# Mutating a nanobody against a DUF6950 domain-containing protein

A phenylalanine near the end of a helix was the most distinctive residue of the binding site, with a methionine beside it and a glycine-led loop just beyond. The target was a DUF6950 domain-containing protein from Alphaproteobacteria, and the binder was a 120-residue nanobody. All structures and binding outcomes here are in silico predictions from a model of the interface, not measurements.

Target sequence: MSDIGELLQDHIDAVSSKDAQWGVDDCSPWADEWQAMFTGERVIPEPDWHSWEEAEAKISAAGSLCALWEEALIGELLWETGAPEFGDVGIINTRIAGQVSGIFLDHGRFVWRVRRGVSMLMPREIVKVWTFQK

Starting nanobody: DVQLVESGGGLVQAGGSLGLSCAASGTIFDVMVVGWYRQAPGKQREMVATSNLELNIRYADSAKGRFTISRDNAKNTVYLQMNSLKPEDTAVYYCNYNILDKDGRLEKYWGQGTQVTVSS

A model of the two together, with the target as the first chain:
């Protein structure tokens, strides 16, 4: 019934007027839930952080946000790609917030969960792209 | 609200076949991914096969060429045909549904499991 574009719009709309909750729908669990709608598996199945400090501790223990995803991603769940397609998930590097997890859109756009709703931009630096659409 | 009932498990000799089924009932919104997982004693549960809305069927390497997932959307039923069974396939098999709720949250549902035992 719904195509991937409608599903992504619904995923964005579901959080557009809400404050993010750490470990529930901050940028990583939010992007992770999106890909799980197609794979049936979370990369990070039990996010156990409840604050910025706890999230930063997890990231530091892994070395980076990208490393956190890579440590958790085992097997054939997602495939690394060099060219993002609509709906792919990944990590970009931002000047102000550092690495963030999110979802790629058409025309080189990227969307990620922020404290209230989502933010969209044209990323200047893409760190990693994973696809479930192989 | 959502209940899954597996059937079709049992005892079979190596080289044999079994067909598993899993019927879903209750208040079901958008079904995103259905699948079969298995867990042998002392091991972690592992994916065997999944099927999503439109197109992608995935198999674990151990299942490729031997197992076939299929679904009947009209009956809310997912199937796993297992051929050329090996003793290593012995496990409890679980069906899994991933369903969006009315708020757009993805929820996982699991069956109670059905035992498959492959004798050598």

In the starting model, CDR1 laid Met32 against target Leu7 and Met37, and Val33 against target Phe38, Thr39 and Gly40. CDR2 met target Phe38 through Asn52 and reached the region around target Trp79 through Arg58. From CDR3, Leu100, Arg105 and Leu106 faced the target helix between Glu33 and Met37.

## Design 1: R105W

R105W, in CDR3, was predicted to impair binding severely. Arg105 had formed a salt bridge with target Glu33, whereas the tryptophan variant could not be placed reliably on the target. A bulky, neutral ring cannot supply the charge that complements a carboxylate, which probably contributed to the loss. The starting nanobody remained the best design so far.

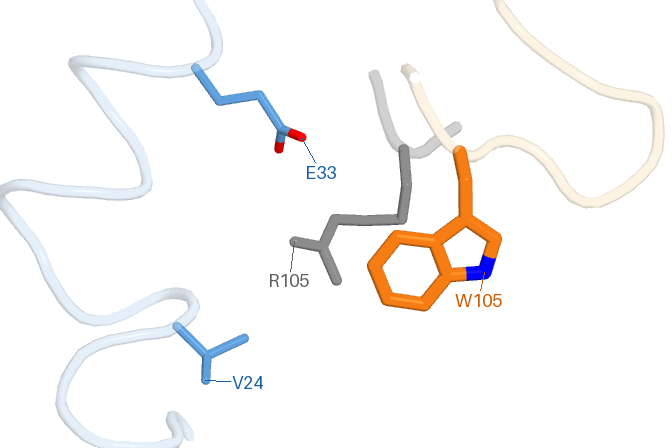
R105W laid onto the earlier pose, with the old side chain in gray, the new one in orange, and target Val24 and Glu33 in blue. Each close-up shows one of several predicted models, with close polar atoms joined by dashes; the text goes by what most predictions agree on, which may be fewer bonds.

## Design 2: D103G and G104N

Together, the CDR3 mutations D103G and G104N left predicted binding essentially unchanged. Asp103 had lacked a steady partner, and Gly103 only grazed target Ala14. Gly104 had brushed target Met37, while Asn104 rested against target Asp10 and Ala14 and hydrogen-bonded to the Asp10 backbone. These added contacts brought no evident benefit, and neither mutation was kept.

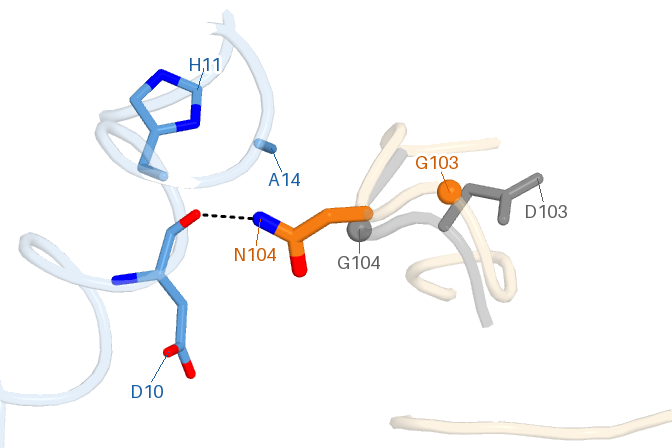
D103G and G104N with target Asp10, His11 and Ala14.

## Design 3: V33H and R105M

Pairing V33H in CDR1 with R105M in CDR3 was computed to be strongly unfavorable. Val33 had fitted against target Phe38, Thr39 and Gly40, and Arg105 had paired with target Glu33, but the variant yielded no dependable complex. Histidine may have crowded the helix end, and methionine could not form the salt bridge. Their effects could not be separated, and both were dropped.

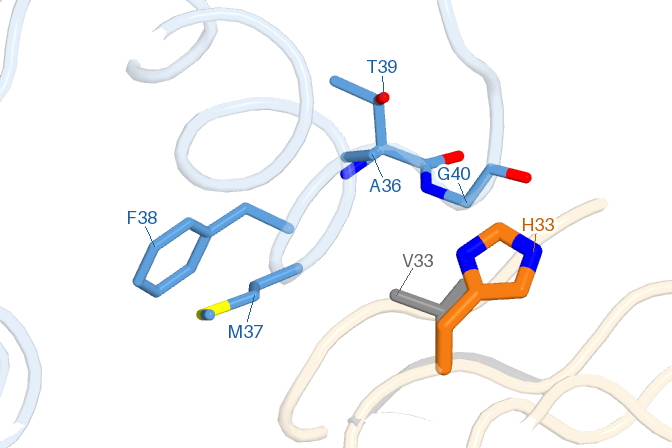
V33H laid onto the earlier pose, beside target Ala36 through Gly40.

## Design 4: E54M

With E54M in CDR2, the nanobody outperformed the starting design in silico. Glu54 had made no lasting contact, but Met54 settled against target Phe38, and the neighboring binder residue Leu53 now did so too. An uncharged, flexible side chain plausibly suited the aromatic ring better than a carboxylate, which is costly to remove from water. This became the best design so far.

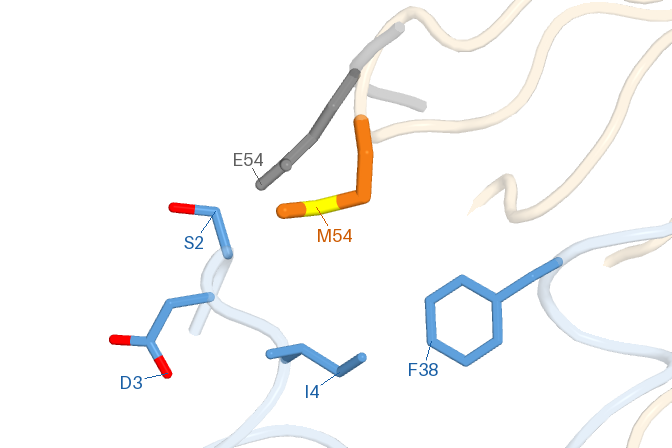
E54M with target Ser2, Asp3, Ile4 and Phe38.

## Design 5: V33T

Adding V33T in CDR1 was predicted to impair binding. Threonine kept valine's contact with target Gly40 and hydrogen-bonded to the backbone of target Met37, but gave up the packing against target Phe38 and Thr39. Binder Asn52 moved its hydrogen bond from the target backbone at Phe38 to Met37. Binder Met54 also picked up target Asp3, and binder Leu55 reached target Phe38.

Threonine is about the size of valine, so its hydroxyl may have prompted a rearrangement that cost more than it returned. Val33 stayed.

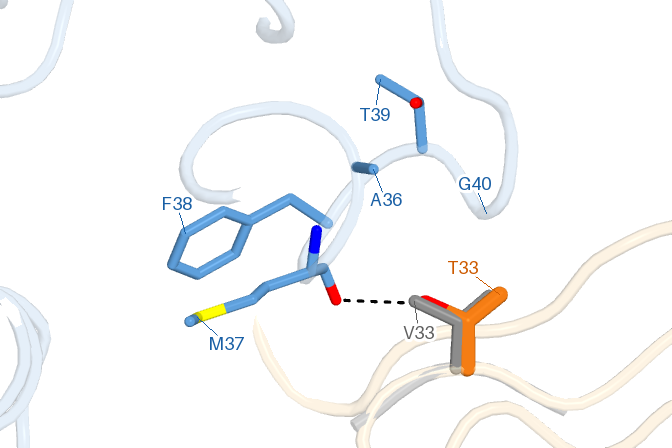
V33T with target Ala36, Met37, Phe38, Thr39 and Gly40.

## Design 6: D30M and L106E

The combination of D30M in CDR1 and L106E in CDR3 underperformed badly in silico. Asp30 had only skimmed target Met1, while Leu106 had lain against target Glu33, Ala36 and Met37, with its backbone hydrogen-bonded to Glu33. No reliable binding mode emerged afterward. Placing a negative charge on a largely nonpolar patch beside target Glu33 seemed the likelier cause, although L106E was not tested alone. The pair was discarded.

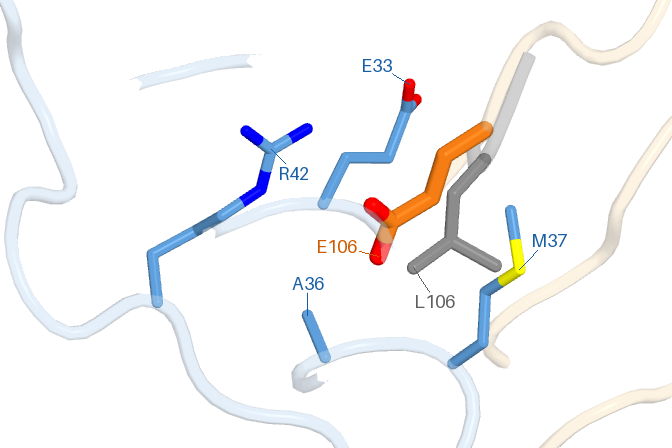
L106E laid onto the earlier pose, near target Glu33, Ala36, Met37 and Arg42.

## Design 7: L100W

The CDR3 mutation L100W was computed to be highly unfavorable. Leu100 had leaned on target Met37, and with tryptophan there the nanobody's placement became uncertain. Both side chains are hydrophobic, so the size or flat shape of the indole was probably the difficulty. Leu100 was retained.

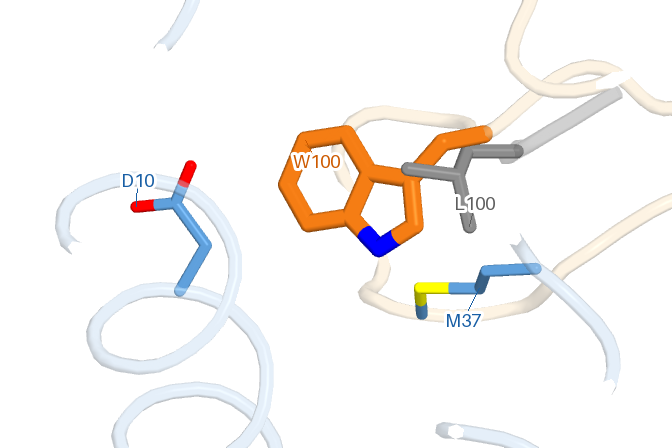
L100W with target Asp10 and Met37.

## Design 8: L53I

L53I, in CDR2, was predicted to improve binding. Leu53 had packed against target Leu7 and Phe38, whereas Ile53 made only glancing contact with these and with target Met1. The contacts did not explain the gain. One possibility was that isoleucine, which branches closer to the backbone, favored a useful loop shape. The best design so far now carried L53I and E54M.

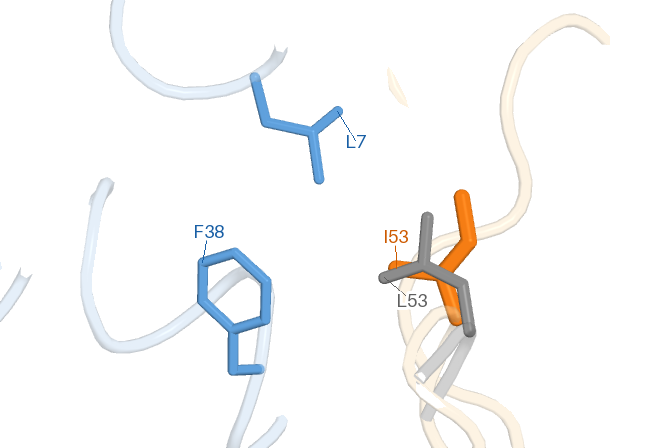
L53I with target Leu7 and Phe38.

## Design 9: V33L and R58I

V33L in CDR1, made with R58I in CDR2, underperformed by a wide margin in silico. Leu33 touched the same target residues as valine had, and binder Ile53 gained packing against target Leu7. Arg58 had lain against target Thr39 and Trp79 and hydrogen-bonded to the target backbone at Leu77 and Phe132, but Ile58 merely rested on Leu77.

Isoleucine lacks arginine's reach and side-chain hydrogen-bond donors, which could explain the decline, though a cost from the larger Leu33 could not be excluded. Neither mutation went forward.

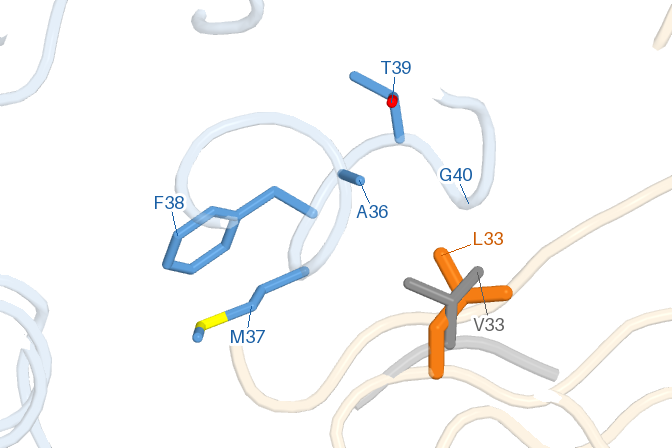
V33L with target Ala36 through Gly40.

## Design 10: L106W

For L106W in CDR3, a large loss of binding was predicted. Leucine had covered target Glu33, Ala36 and Met37, while the tryptophan variant found no convincing position. The ring may have been too large to sit against the helix. Taken with the earlier design containing L106E, this suggested a preference for a nonpolar side chain of moderate size. Leu106 stayed.

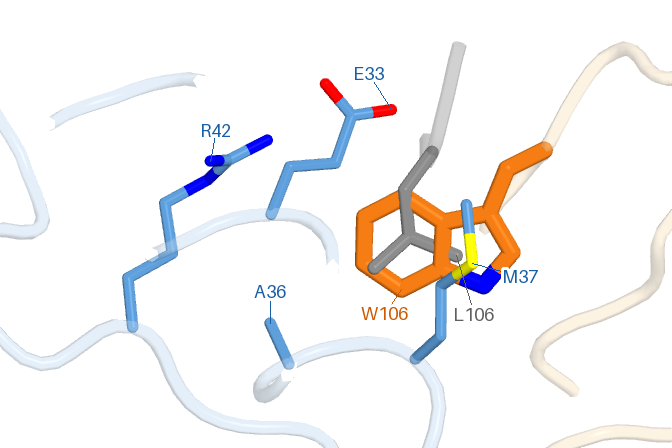
L106W with target Glu33, Ala36, Met37 and Arg42.

## Design 11: V33T and M54L

Combining V33T in CDR1 with M54L in CDR2 was computed to be favorable. Thr33 traded valine's packing against target Phe38 and Thr39 for hydrogen bonds to the target backbone at Met37 and Phe38, while staying against Gly40. Leu54 preserved methionine's contact with target Phe38 and added target Ile4. Binder Met32 and Ile53 also closed in on that phenylalanine.

Backbone carbonyls at the end of a helix often lack partners, so a hydroxyl can be useful there. Because V33T alone had been unfavorable, either Leu54 outweighed its cost or the new surroundings, including Ile53, suited threonine better. M54L was never tested alone, so the credit stayed with the pair, and both entered the best design so far.

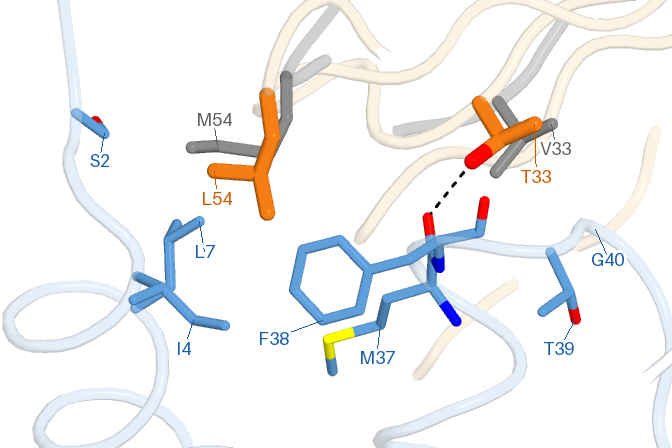
V33T and M54L with target Ile4, Leu7, Met37, Phe38 and Gly40.

## Design 12: M32Q

M32Q, in CDR1, was predicted to impair binding sharply. Met32 had spanned target Leu7, Met37 and Phe38, but Gln32 held only Met37. Binder Thr33 lost its hydrogen bond to the target Phe38 backbone, although binder Ile53 gained contact with target Leu7. Glutamine resembles methionine in length, so its polar amide was probably a poor match for this hydrophobic cluster. Met32 was kept.

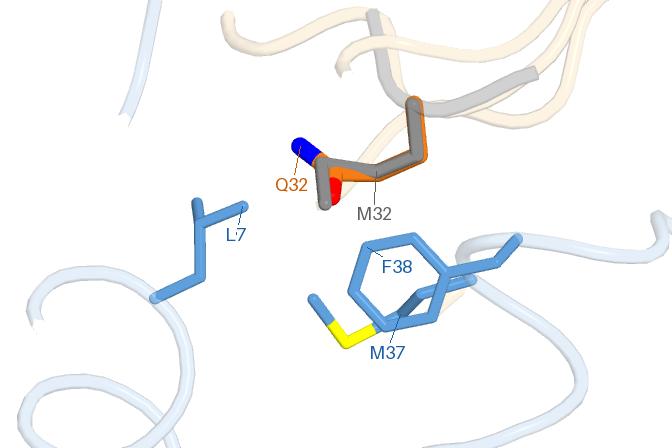
M32Q with target Leu7, Met37 and Phe38.

## Design 13: D103G

On its own, the CDR3 mutation D103G was computed to be roughly neutral. Asp103 had lightly touched target Ala14, and Gly103 made similarly faint contact with target Ala14 and Lys18. As in Design 2, this position appeared to be peripheral. The mutation was not carried forward.

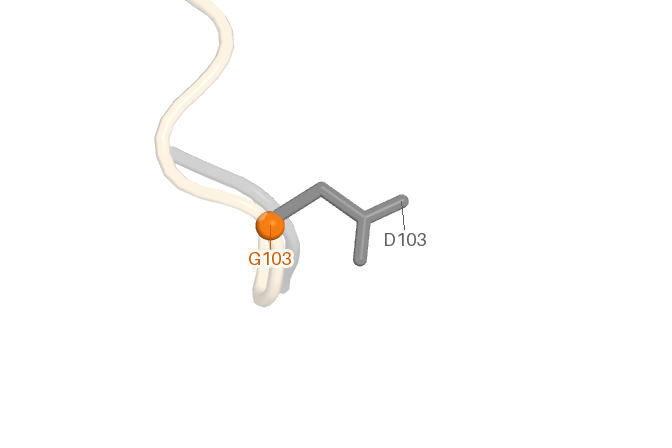
D103G, with no target residue close enough to be drawn.

## Design 14: N52S

The nanobody bearing N52S in CDR2 greatly underperformed in silico. Asn52 had both packed against target Phe38 and hydrogen-bonded to its backbone. Ser52 kept only the packing, and binder Thr33 lost its own bond to the same residue. Serine was probably too short to reach the backbone, and asparagine may also have helped align its neighbors. Asn52 remained.

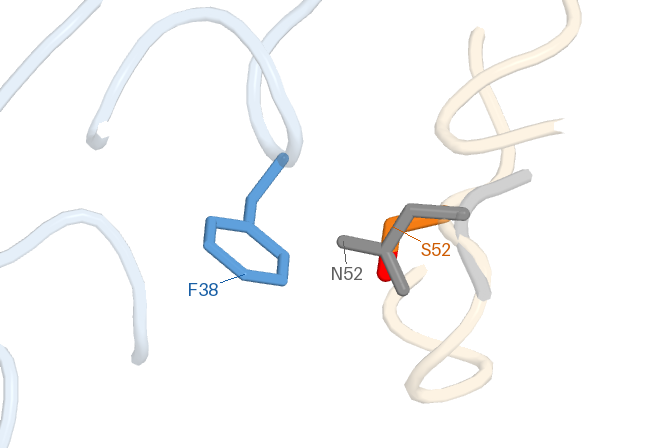
N52S with target Phe38.

## Design 15: T33E and G104F

T33E in CDR1 and G104F in CDR3 were together computed to be very unfavorable. Thr33 had bonded to the target backbone at Met37 and Phe38, and Gly104 had just reached target Glu33 and Met37. The variant gave no trustworthy arrangement. A charged glutamate cannot donate hydrogen bonds to carbonyls, and phenylalanine may have crowded or stiffened CDR3. Either could have been responsible, and both were set aside.

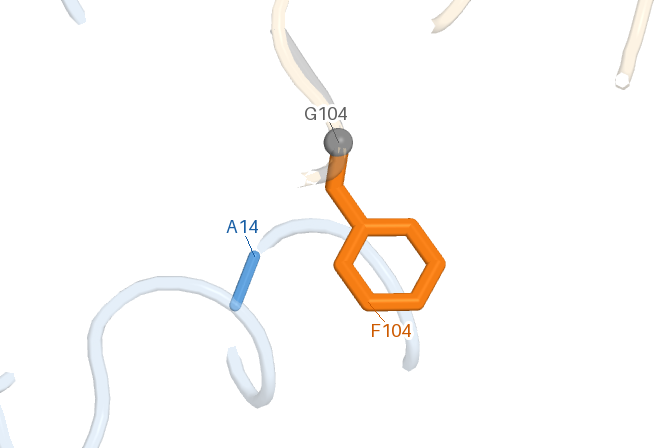
G104F laid onto the earlier pose, near target Ala14.

## Design 16: N98Q

The CDR3 mutation N98Q was predicted to impair binding greatly. Asn98 had made only marginal contact with target Gly40, yet the glutamine variant could not be positioned with confidence. So faint a contact did not account for the result, though the extra methylene may have disturbed a tight space at the base of the loop. Asn98 was retained.

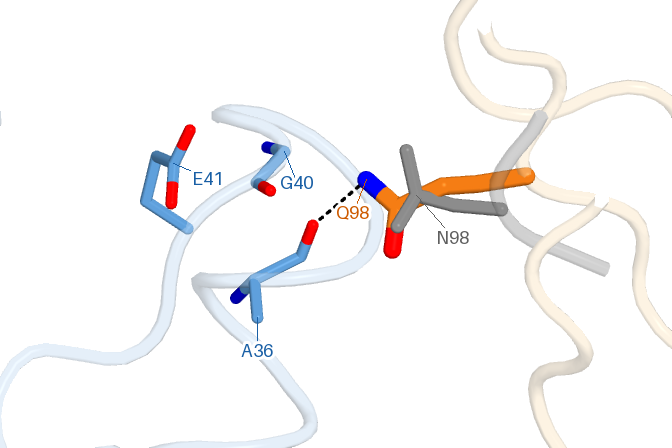
N98Q with target Ala36, Gly40 and Glu41.

## The final design: V33T, L53I and E54L

Design 11 was the best overall and far outperformed the starting nanobody in silico. It differed from the start by V33T, L53I and E54L, and its interface was modelled with confidence.

Final nanobody: DVQLVESGGGLVQAGGSLGLSCAASGTIFDVMTVGWYRQAPGKQREMVATSNILLNIRYADSAKGRFTISRDNAKNTVYLQMNSLKPEDTAVYYCNYNILDKDGRLEKYWGQGTQVTVSS

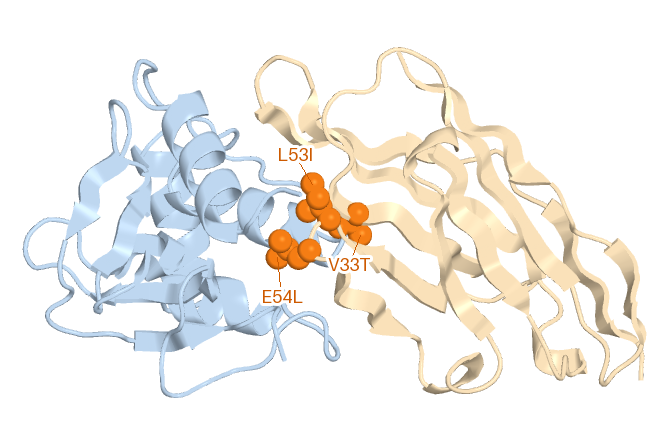
The whole final complex, with the target in pale blue, the binder in pale orange, and side chains that differ from the start as orange spheres.

## What this target wants from a binder

The predictions favored a hydrophobic cover over target Phe38, supplied by binder Met32, Ile53 and Leu54 and extending to target Ile4, Leu7 and Met37. Beside it, they favored neutral hydrogen-bonding groups aimed at the backbone of the helix end: binder Asn52, and Thr33 when accompanied by Ile53 and Leu54.

Along the helix, the preferred binder residues were the medium-sized aliphatic Leu100 and Leu106 against target Met37, and the positive Arg105 opposite target Glu33. Binder Arg58 appeared valuable for reaching the target backbone near Trp79, although it was changed only as part of a pair. Binder Tyr37 and Lys108 hydrogen-bonded to target Glu41 and the Gly40 backbone, respectively, but were never varied.

On the binder, the predictions argued against tryptophan at positions 100, 105 and 106, a polar amide at 32, shortening Asn52 and lengthening Asn98. Larger or charged residues at 33 and an acid at 106 also looked risky, on the weaker evidence of paired mutations.